User: Here is the target, a DUF3455 domain-containing protein from Pseudomonadota: MVSARLAVLGIPMALAAGAVPAHGSGVMALQGRGVQIYVCQGSPEAHAWKLVGPEATLTDAAGRPAGRHYAGPAWQASDGSTVIGAVVASARPDGAIPWLVLRATSHAGNGMFAGVTFVTRSQTAGGLPPSGGCDAAHAGMRARSPYSATYSFFGTP

And here is the starting minibinder: MKFDDFDEEEKKYLKRLLREMLKRLPPGKFKFYIKDDDGEIKEYPFNKKMLKKFMKFFRKLLF

A model of the two together, with the target as the first chain:
Amino acid sequence: MVSARLAVLGIPMALAAGAVPAHGSGVMALQGRGVQIYVCQGSPEAHAWKLVGPEATLTDAAGRPAGRHYAGPAWQASDGSTVIGAVVASARPDGAIPWLVLRATSHAGNGMFAGVTFVTRSQTAGGLPPSGGCDAAHAGMRARSPYSATYSFFGTP
Amino acid sequence: MKFDDFDEEEKKYLKRLLREMLKRLPPGKFKFYIKDDDGEIKEYPFNKKMLKKFMKFFRKLLF
């Protein structure tokens, strides 16, 4: 559908003309590749790898740089626009980090992410914490677990 | 971020996104996590073969 403008009233669609159209037909998928960063933390009873956040690049379907992904969780497009989300649903396949649905909670900048209302993470590979190596002797150590995923960015009508 | 903050169009869109994501999962058993209106994370078992029943359950529960 050619979307003249999205009906996202809390996001001024005039600022994101052509970025994220209404009715979900403006889905943009970017490939994320990078690491999940963990830190070995403990309580008096146990130590475990705790997720600090991702460090990932985002590329478009042609493989061109399109942005980056970091803790928030936040996605920043190459035009500087940023969306932060909160997980509303997840499903975890064996052997990889969960697939996610996130609702956008805040935006910065007027670029392509200004109209985003939902983000999904799918087709996940890797990114799990190390299977061991976190105990009292290793408290404070970090681990970088390689991962990839597809991030899809949606606007609502 | 409670579902009460979603307008009706957002809820419909979220339902569609959940269905499409769950359809694409590989075969097997999964744990599905969703945050309820009180902010508590609820865990549900999910199997791809149960997708229609699962979505009917969540429609009544969340939407």

Where is the site?

Expert: It lies mostly on target strands, taking in V87 to R92, W99 to V101, R103, F118, T120 and F154, with loop residues such as G24, P93 and G155 to P157 alongside. The starting binder has no reliably predicted placement on the target. All structures and binding outcomes here are computed, not measured.

User: True or false: relative to the start, the binder mutation D5G is predicted to favor binding.

Expert: True, and by a large margin. The binder now takes a definite position, with the backbone of loop residue G5 hydrogen-bonding to target R103. Glycine may let the loop adopt a shape that aspartate resists. This becomes the working design.

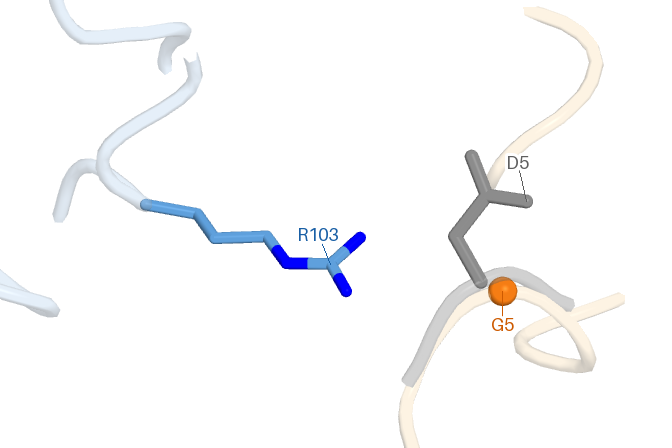
D5G beside target R103, with the old side chain in gray, the new residue in orange and the target's residues in blue. Only one of the repeated predictions is pictured each time, with dashes for its possible hydrogen bonds; some don't hold up in repeat predictions, and the text doesn't count them.

User: Would the L18R variant be a stronger or a weaker candidate?

Expert: Much weaker, the prediction says. L18, in the binder's first helix, rests against target V101, and with arginine there is no dependable pose. A long, charged side chain probably suits that nonpolar spot poorly. L18 stays.

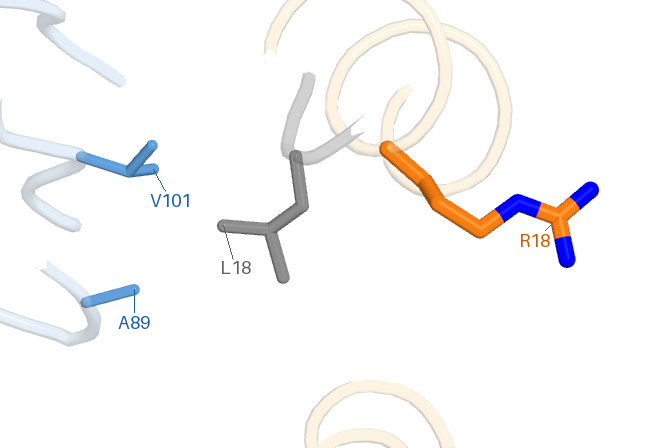
L18R laid onto the earlier design's pose, with target A89 and V101.

User: In the model, does F30L tighten or loosen the complex?

Expert: It loosens the modelled complex greatly. F30, on the binder's strand, lies against target R92 and P93, while the leucine variant cannot be placed with confidence. A flat ring may cover the proline and the arginine's stem as leucine cannot, so F30 is kept.

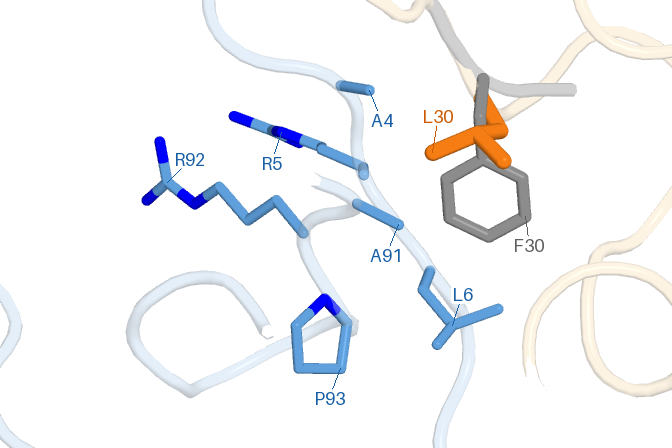
F30L with nearby target residues, including A91, R92 and P93.

User: Quick sanity check on I34P: gain, loss, or wash?

Expert: A large predicted loss. The binder's I34 sits against target V88, and proline leaves the docking uncertain. Proline lacks a backbone NH and fits strands badly, so it may distort the binder's strand. The mutation is dropped.

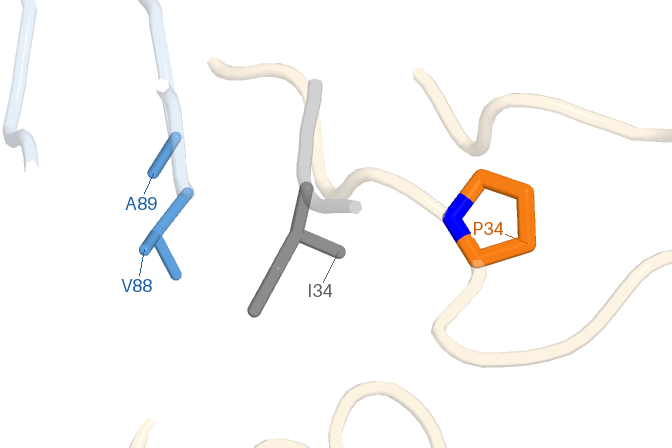
I34P laid onto the earlier design's pose, with target V88 and A89.

User: Before I put L18F on the order sheet, does it hurt binding?

Expert: Yes, predicted binding suffers badly. Leucine meets target V101, whereas phenylalanine yields no convincing complex. Since arginine also fails here, the position seems to need leucine's size and shape as well as its nonpolar character. The working design keeps L18.

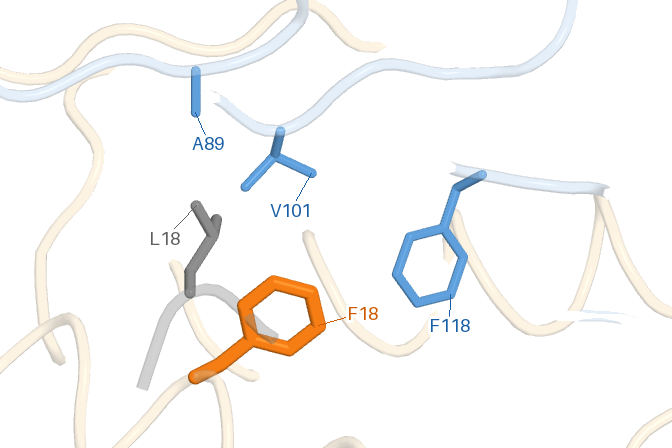
L18F with target A89, V101 and F118.

User: Suppose L25E were present. Would this become a poorer binder?

Expert: Yes, a far poorer one in the model. L25, in a binder loop, nestles against target A91 and W99, and the glutamate variant has no settled placement. Burying a charge against a methyl group and an indole ring is probably costly. L25 remains.

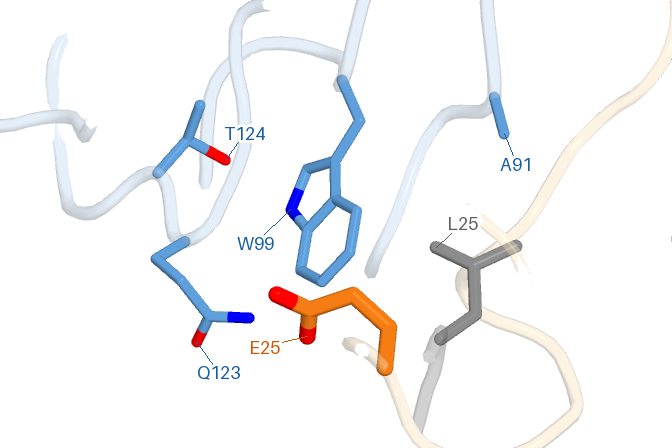
L25E laid onto the earlier design's pose, with target A91, W99, Q123 and T124.

User: True or false: relative to the working design, K31M+Y33T would favor binding.

Expert: True, predicted binding improves, and both mutations are carried forward. On the binder's strand, residue 31 only grazes target S90, A91 and R92 either way, and residue 33 keeps its backbone hydrogen bond with target S90. The contacts don't explain the gain. Threonine's preference for strands might help, but this step alone cannot separate the two mutations.

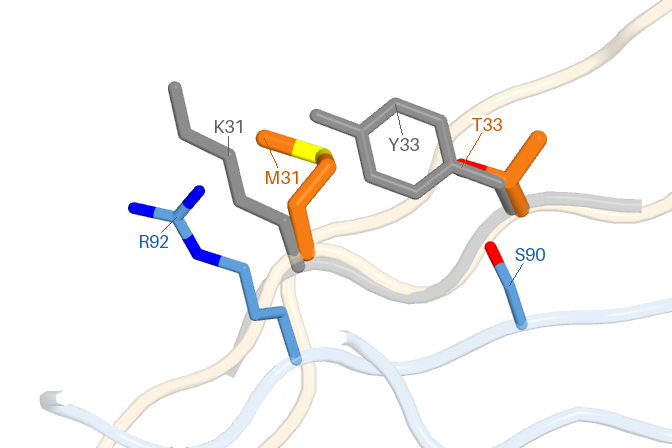
K31M+Y33T with target S90 and R92.

User: Would L14D make a stronger or a weaker candidate?

Expert: Far weaker, it seems from the model. L14, in the binder's first helix, presses on target V88 and F118, and with aspartate no trustworthy pose emerges. Aspartate is short, charged and a poor helix former, any of which could matter on this greasy patch. L14 is retained.

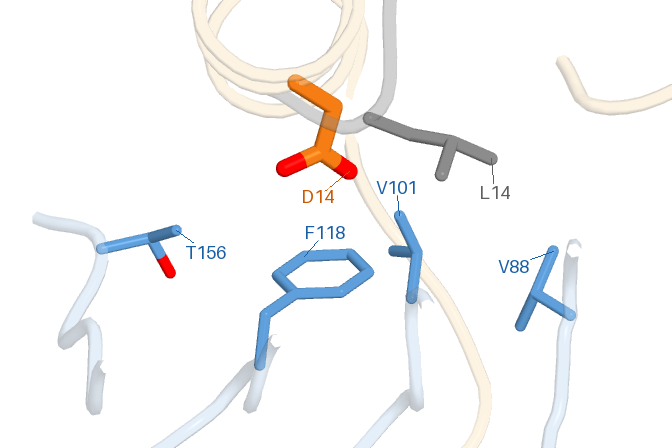
L14D laid onto the earlier design's pose, with target V88, V101, F118 and T156.

User: Does F32Y tighten or loosen the modelled complex?

Expert: It loosens it sharply in the prediction. F32, on the binder's strand, contacts target A89, but the tyrosine variant finds no clear docking position. The only addition is a hydroxyl, which may lack room or a hydrogen-bond partner. F32 stays.

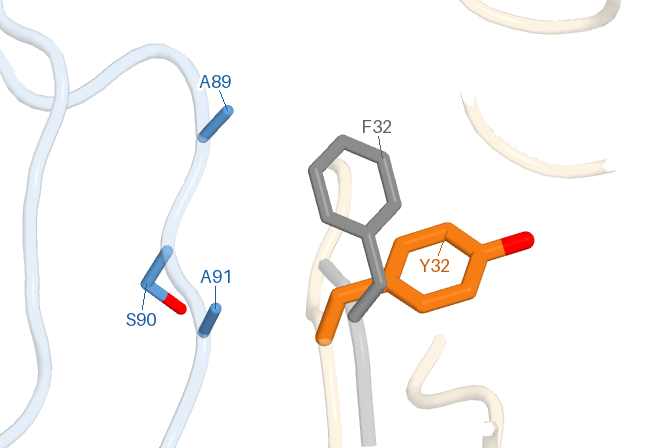
F32Y with target A89, S90 and A91.

User: A quick check on G5P: gain, loss, or wash?

Expert: A heavy computed loss, so glycine stays. P5 keeps the backbone hydrogen bond to target R103, and binder D4 adds another, but the nonpolar contacts shift. Binder F6 trades target F118 for V88, and binder I34 gains target A89, while binder L14 loses target V88 and binder L17 loses target V101. A rigid loop may pull the helix out of position. With aspartate also faring poorly, glycine's flexibility looks important.

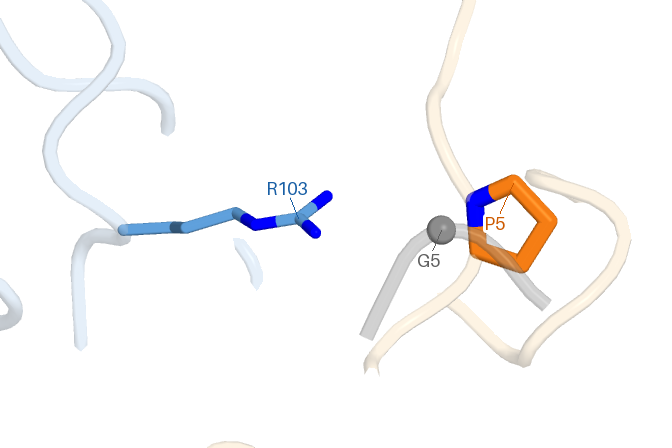
G5P beside target R103.

User: Before I order F6Y, tell me: does it hurt binding?

Expert: No, it is predicted to help, and it joins the working design. Either ring at this binder loop position lies against target R103 and F118. Elsewhere, binder Y13 gains contact with target G155, and binder M21 with target S90. The hydroxyl may suit the polar surroundings of the arginine and let the helix settle a little differently.

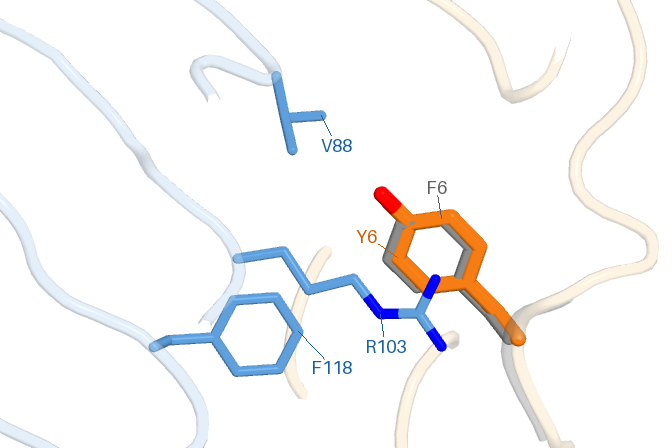
F6Y with target V88, R103 and F118.

User: Suppose the binder carried L62K. Would it be poorer?

Expert: Yes, poorer by prediction, so L62 is kept. Neither side chain at this position in the binder's second helix makes lasting contact with the target. Yet binder Y13 loses target G155 and binder M21 loses target S90. The effect looks indirect, perhaps because leucine supports the binder's own fold.

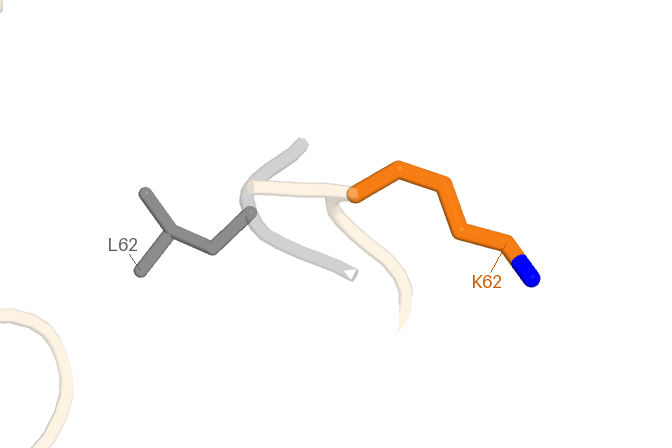
L62K, with no target residue close enough to be drawn.

User: True or false: E9A+I34Y would favor binding over the working design.

Expert: False; the pair is expected to disfavor binding strongly, and neither is adopted. Binder E9, in the first helix, brushes target P157, while alanine has no steady contact. Binder I34 by now only skims target V88 and A89, and tyrosine rests on the latter. Binder P26 gains target P93, but binder Y13 loses target G24 and binder M21 loses target S90. The bulkier ring might shift the binder, though the loss cannot be assigned to either mutation alone.

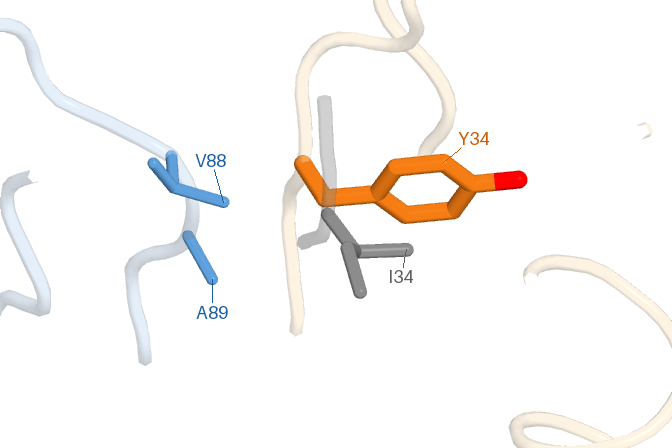
I34Y with target V88 and A89.

User: Is the K12R variant a stronger or a weaker candidate?

Expert: Neither; it seems equivalent in the model. This position in the binder's first helix stays positively charged and has no persistent target contact either way. Binder Y13 loses target G24 and G155 at no evident cost. The working design keeps K12.

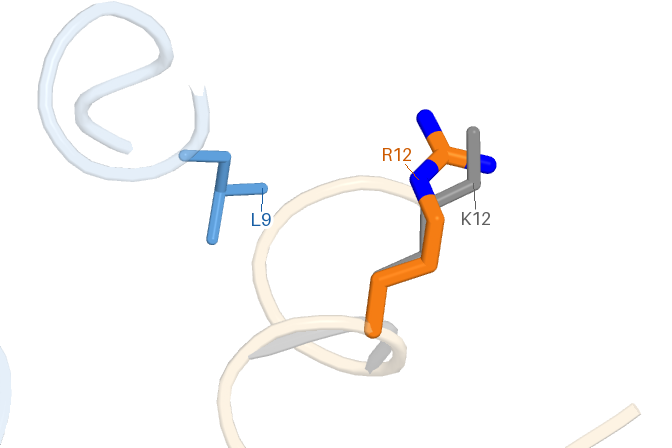
K12R with target L9, the old binder laid onto the new pose.

User: In the model, does M31K tighten or loosen the complex?

Expert: Neither; modelled binding is about unchanged, and M31 stays. The restored lysine touches target S90, A91 and R92 as lightly as methionine does, and binder Y13 loses target G155. This reversal suggests that Y33T supplies most of the gain from K31M+Y33T.

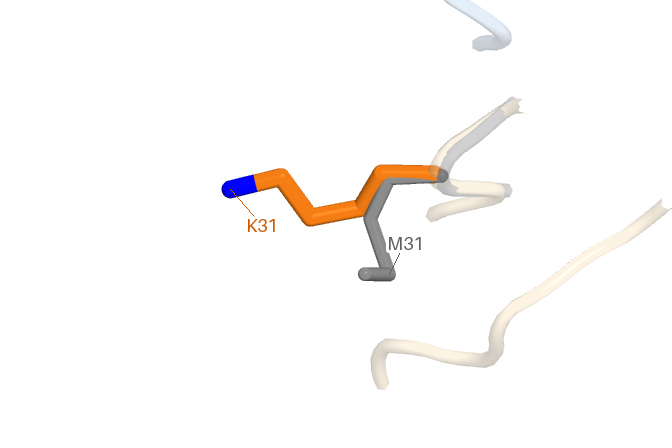
M31K, with no target residue near enough to be drawn.

User: Sanity check on R16I: gain, loss, or wash?

Expert: A predicted wash. R16, in the binder's first helix, just reaches target H23, while isoleucine has no stable target contact, and binder Y13 again loses target G155. The position seems peripheral, and the mutation is not carried forward.

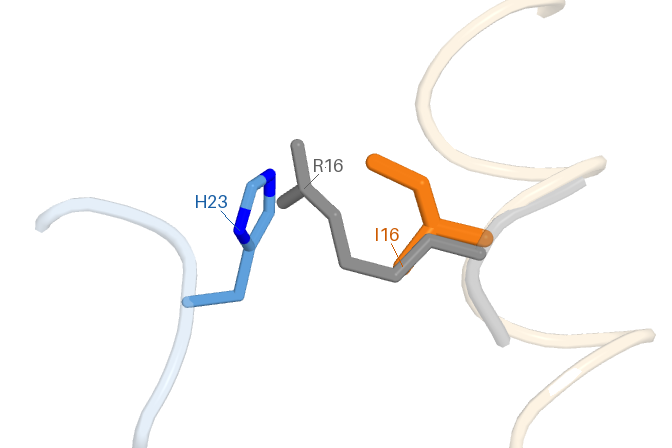
R16I with target H23.

User: Before R24K goes on the order sheet, does it hurt binding?

Expert: No, it is computed to be essentially neutral. At this position in the binder's first helix, both side chains lean on target W99. Each offers a long hydrocarbon stem and a positive tip, which plausibly suit an indole about equally. R24 stays.

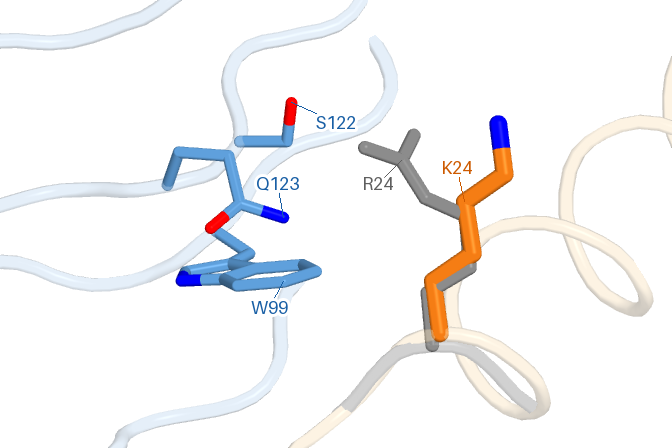
R24K with target W99, S122 and Q123.

User: Suppose Y13F were present. Would the binder be poorer?

Expert: No, it is predicted to be about as good as before. Y13, in the binder's first helix, contacts target G24, F118, F154, G155 and T156. Phenylalanine keeps only target F118 and F154, suggesting that packing among the rings matters more than reaching the target's loops. Y13 is kept.

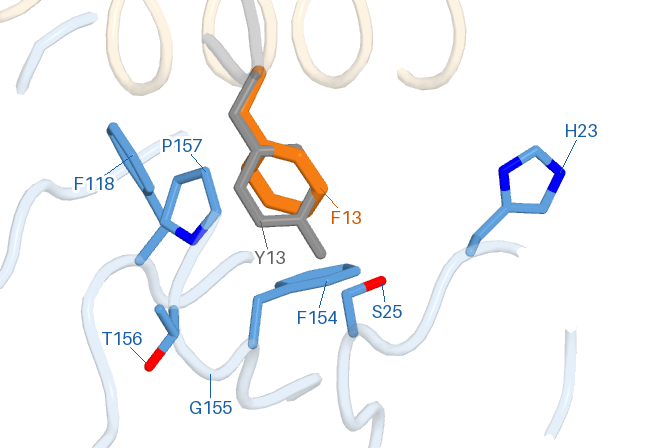
Y13F with nearby target residues, including F118, F154, G155 and T156.

User: Which design comes out best overall?

Expert: The one carrying D5G+F6Y+K31M+Y33T, which has a confidently modelled interface and is predicted to bind far better than the start: MKFDGYDEEEKKYLKRLLREMLKRLPPGKFMFTIKDDDGEIKEYPFNKKMLKKFMKFFRKLLF

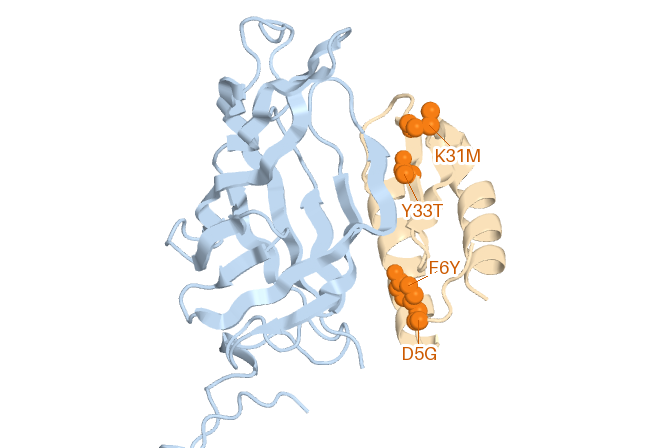
The whole final complex, with the target in pale blue, the binder in pale orange and the side chains that differ from the start as orange spheres.

User: What does this target want from a binder?

Expert: The predictions favor a nonpolar helix face laid across the target's strands. Binder L14, L17 and M21 together cover target V88, W99, V101 and F118, while an aromatic ring at binder position 13 meets target F118 and F154. Leucine is preferred over arginine or phenylalanine at binder position 18. Target W99 is met by binder L25, P26 and either arginine or lysine at 24.

They also favor a binder strand that pairs with the target's backbone, T33 with target S90 and K35 with target V88, and that keeps phenylalanine at 30 and 32 and isoleucine at 34. Around target R103, the favored binder residues are glycine at 5 and tyrosine at 6, with E10 forming a salt bridge that no step tests.

On the binder, the predictions argue against charges at 14, 18 and 25, proline at 5 or 34, and lysine at 62, even though that position lies off the interface. Modest swaps at 12, 16 and 31 change little, whereas the packed positions appear sensitive to shape, so even the mild-looking L18F, F30L and F32Y are disfavored.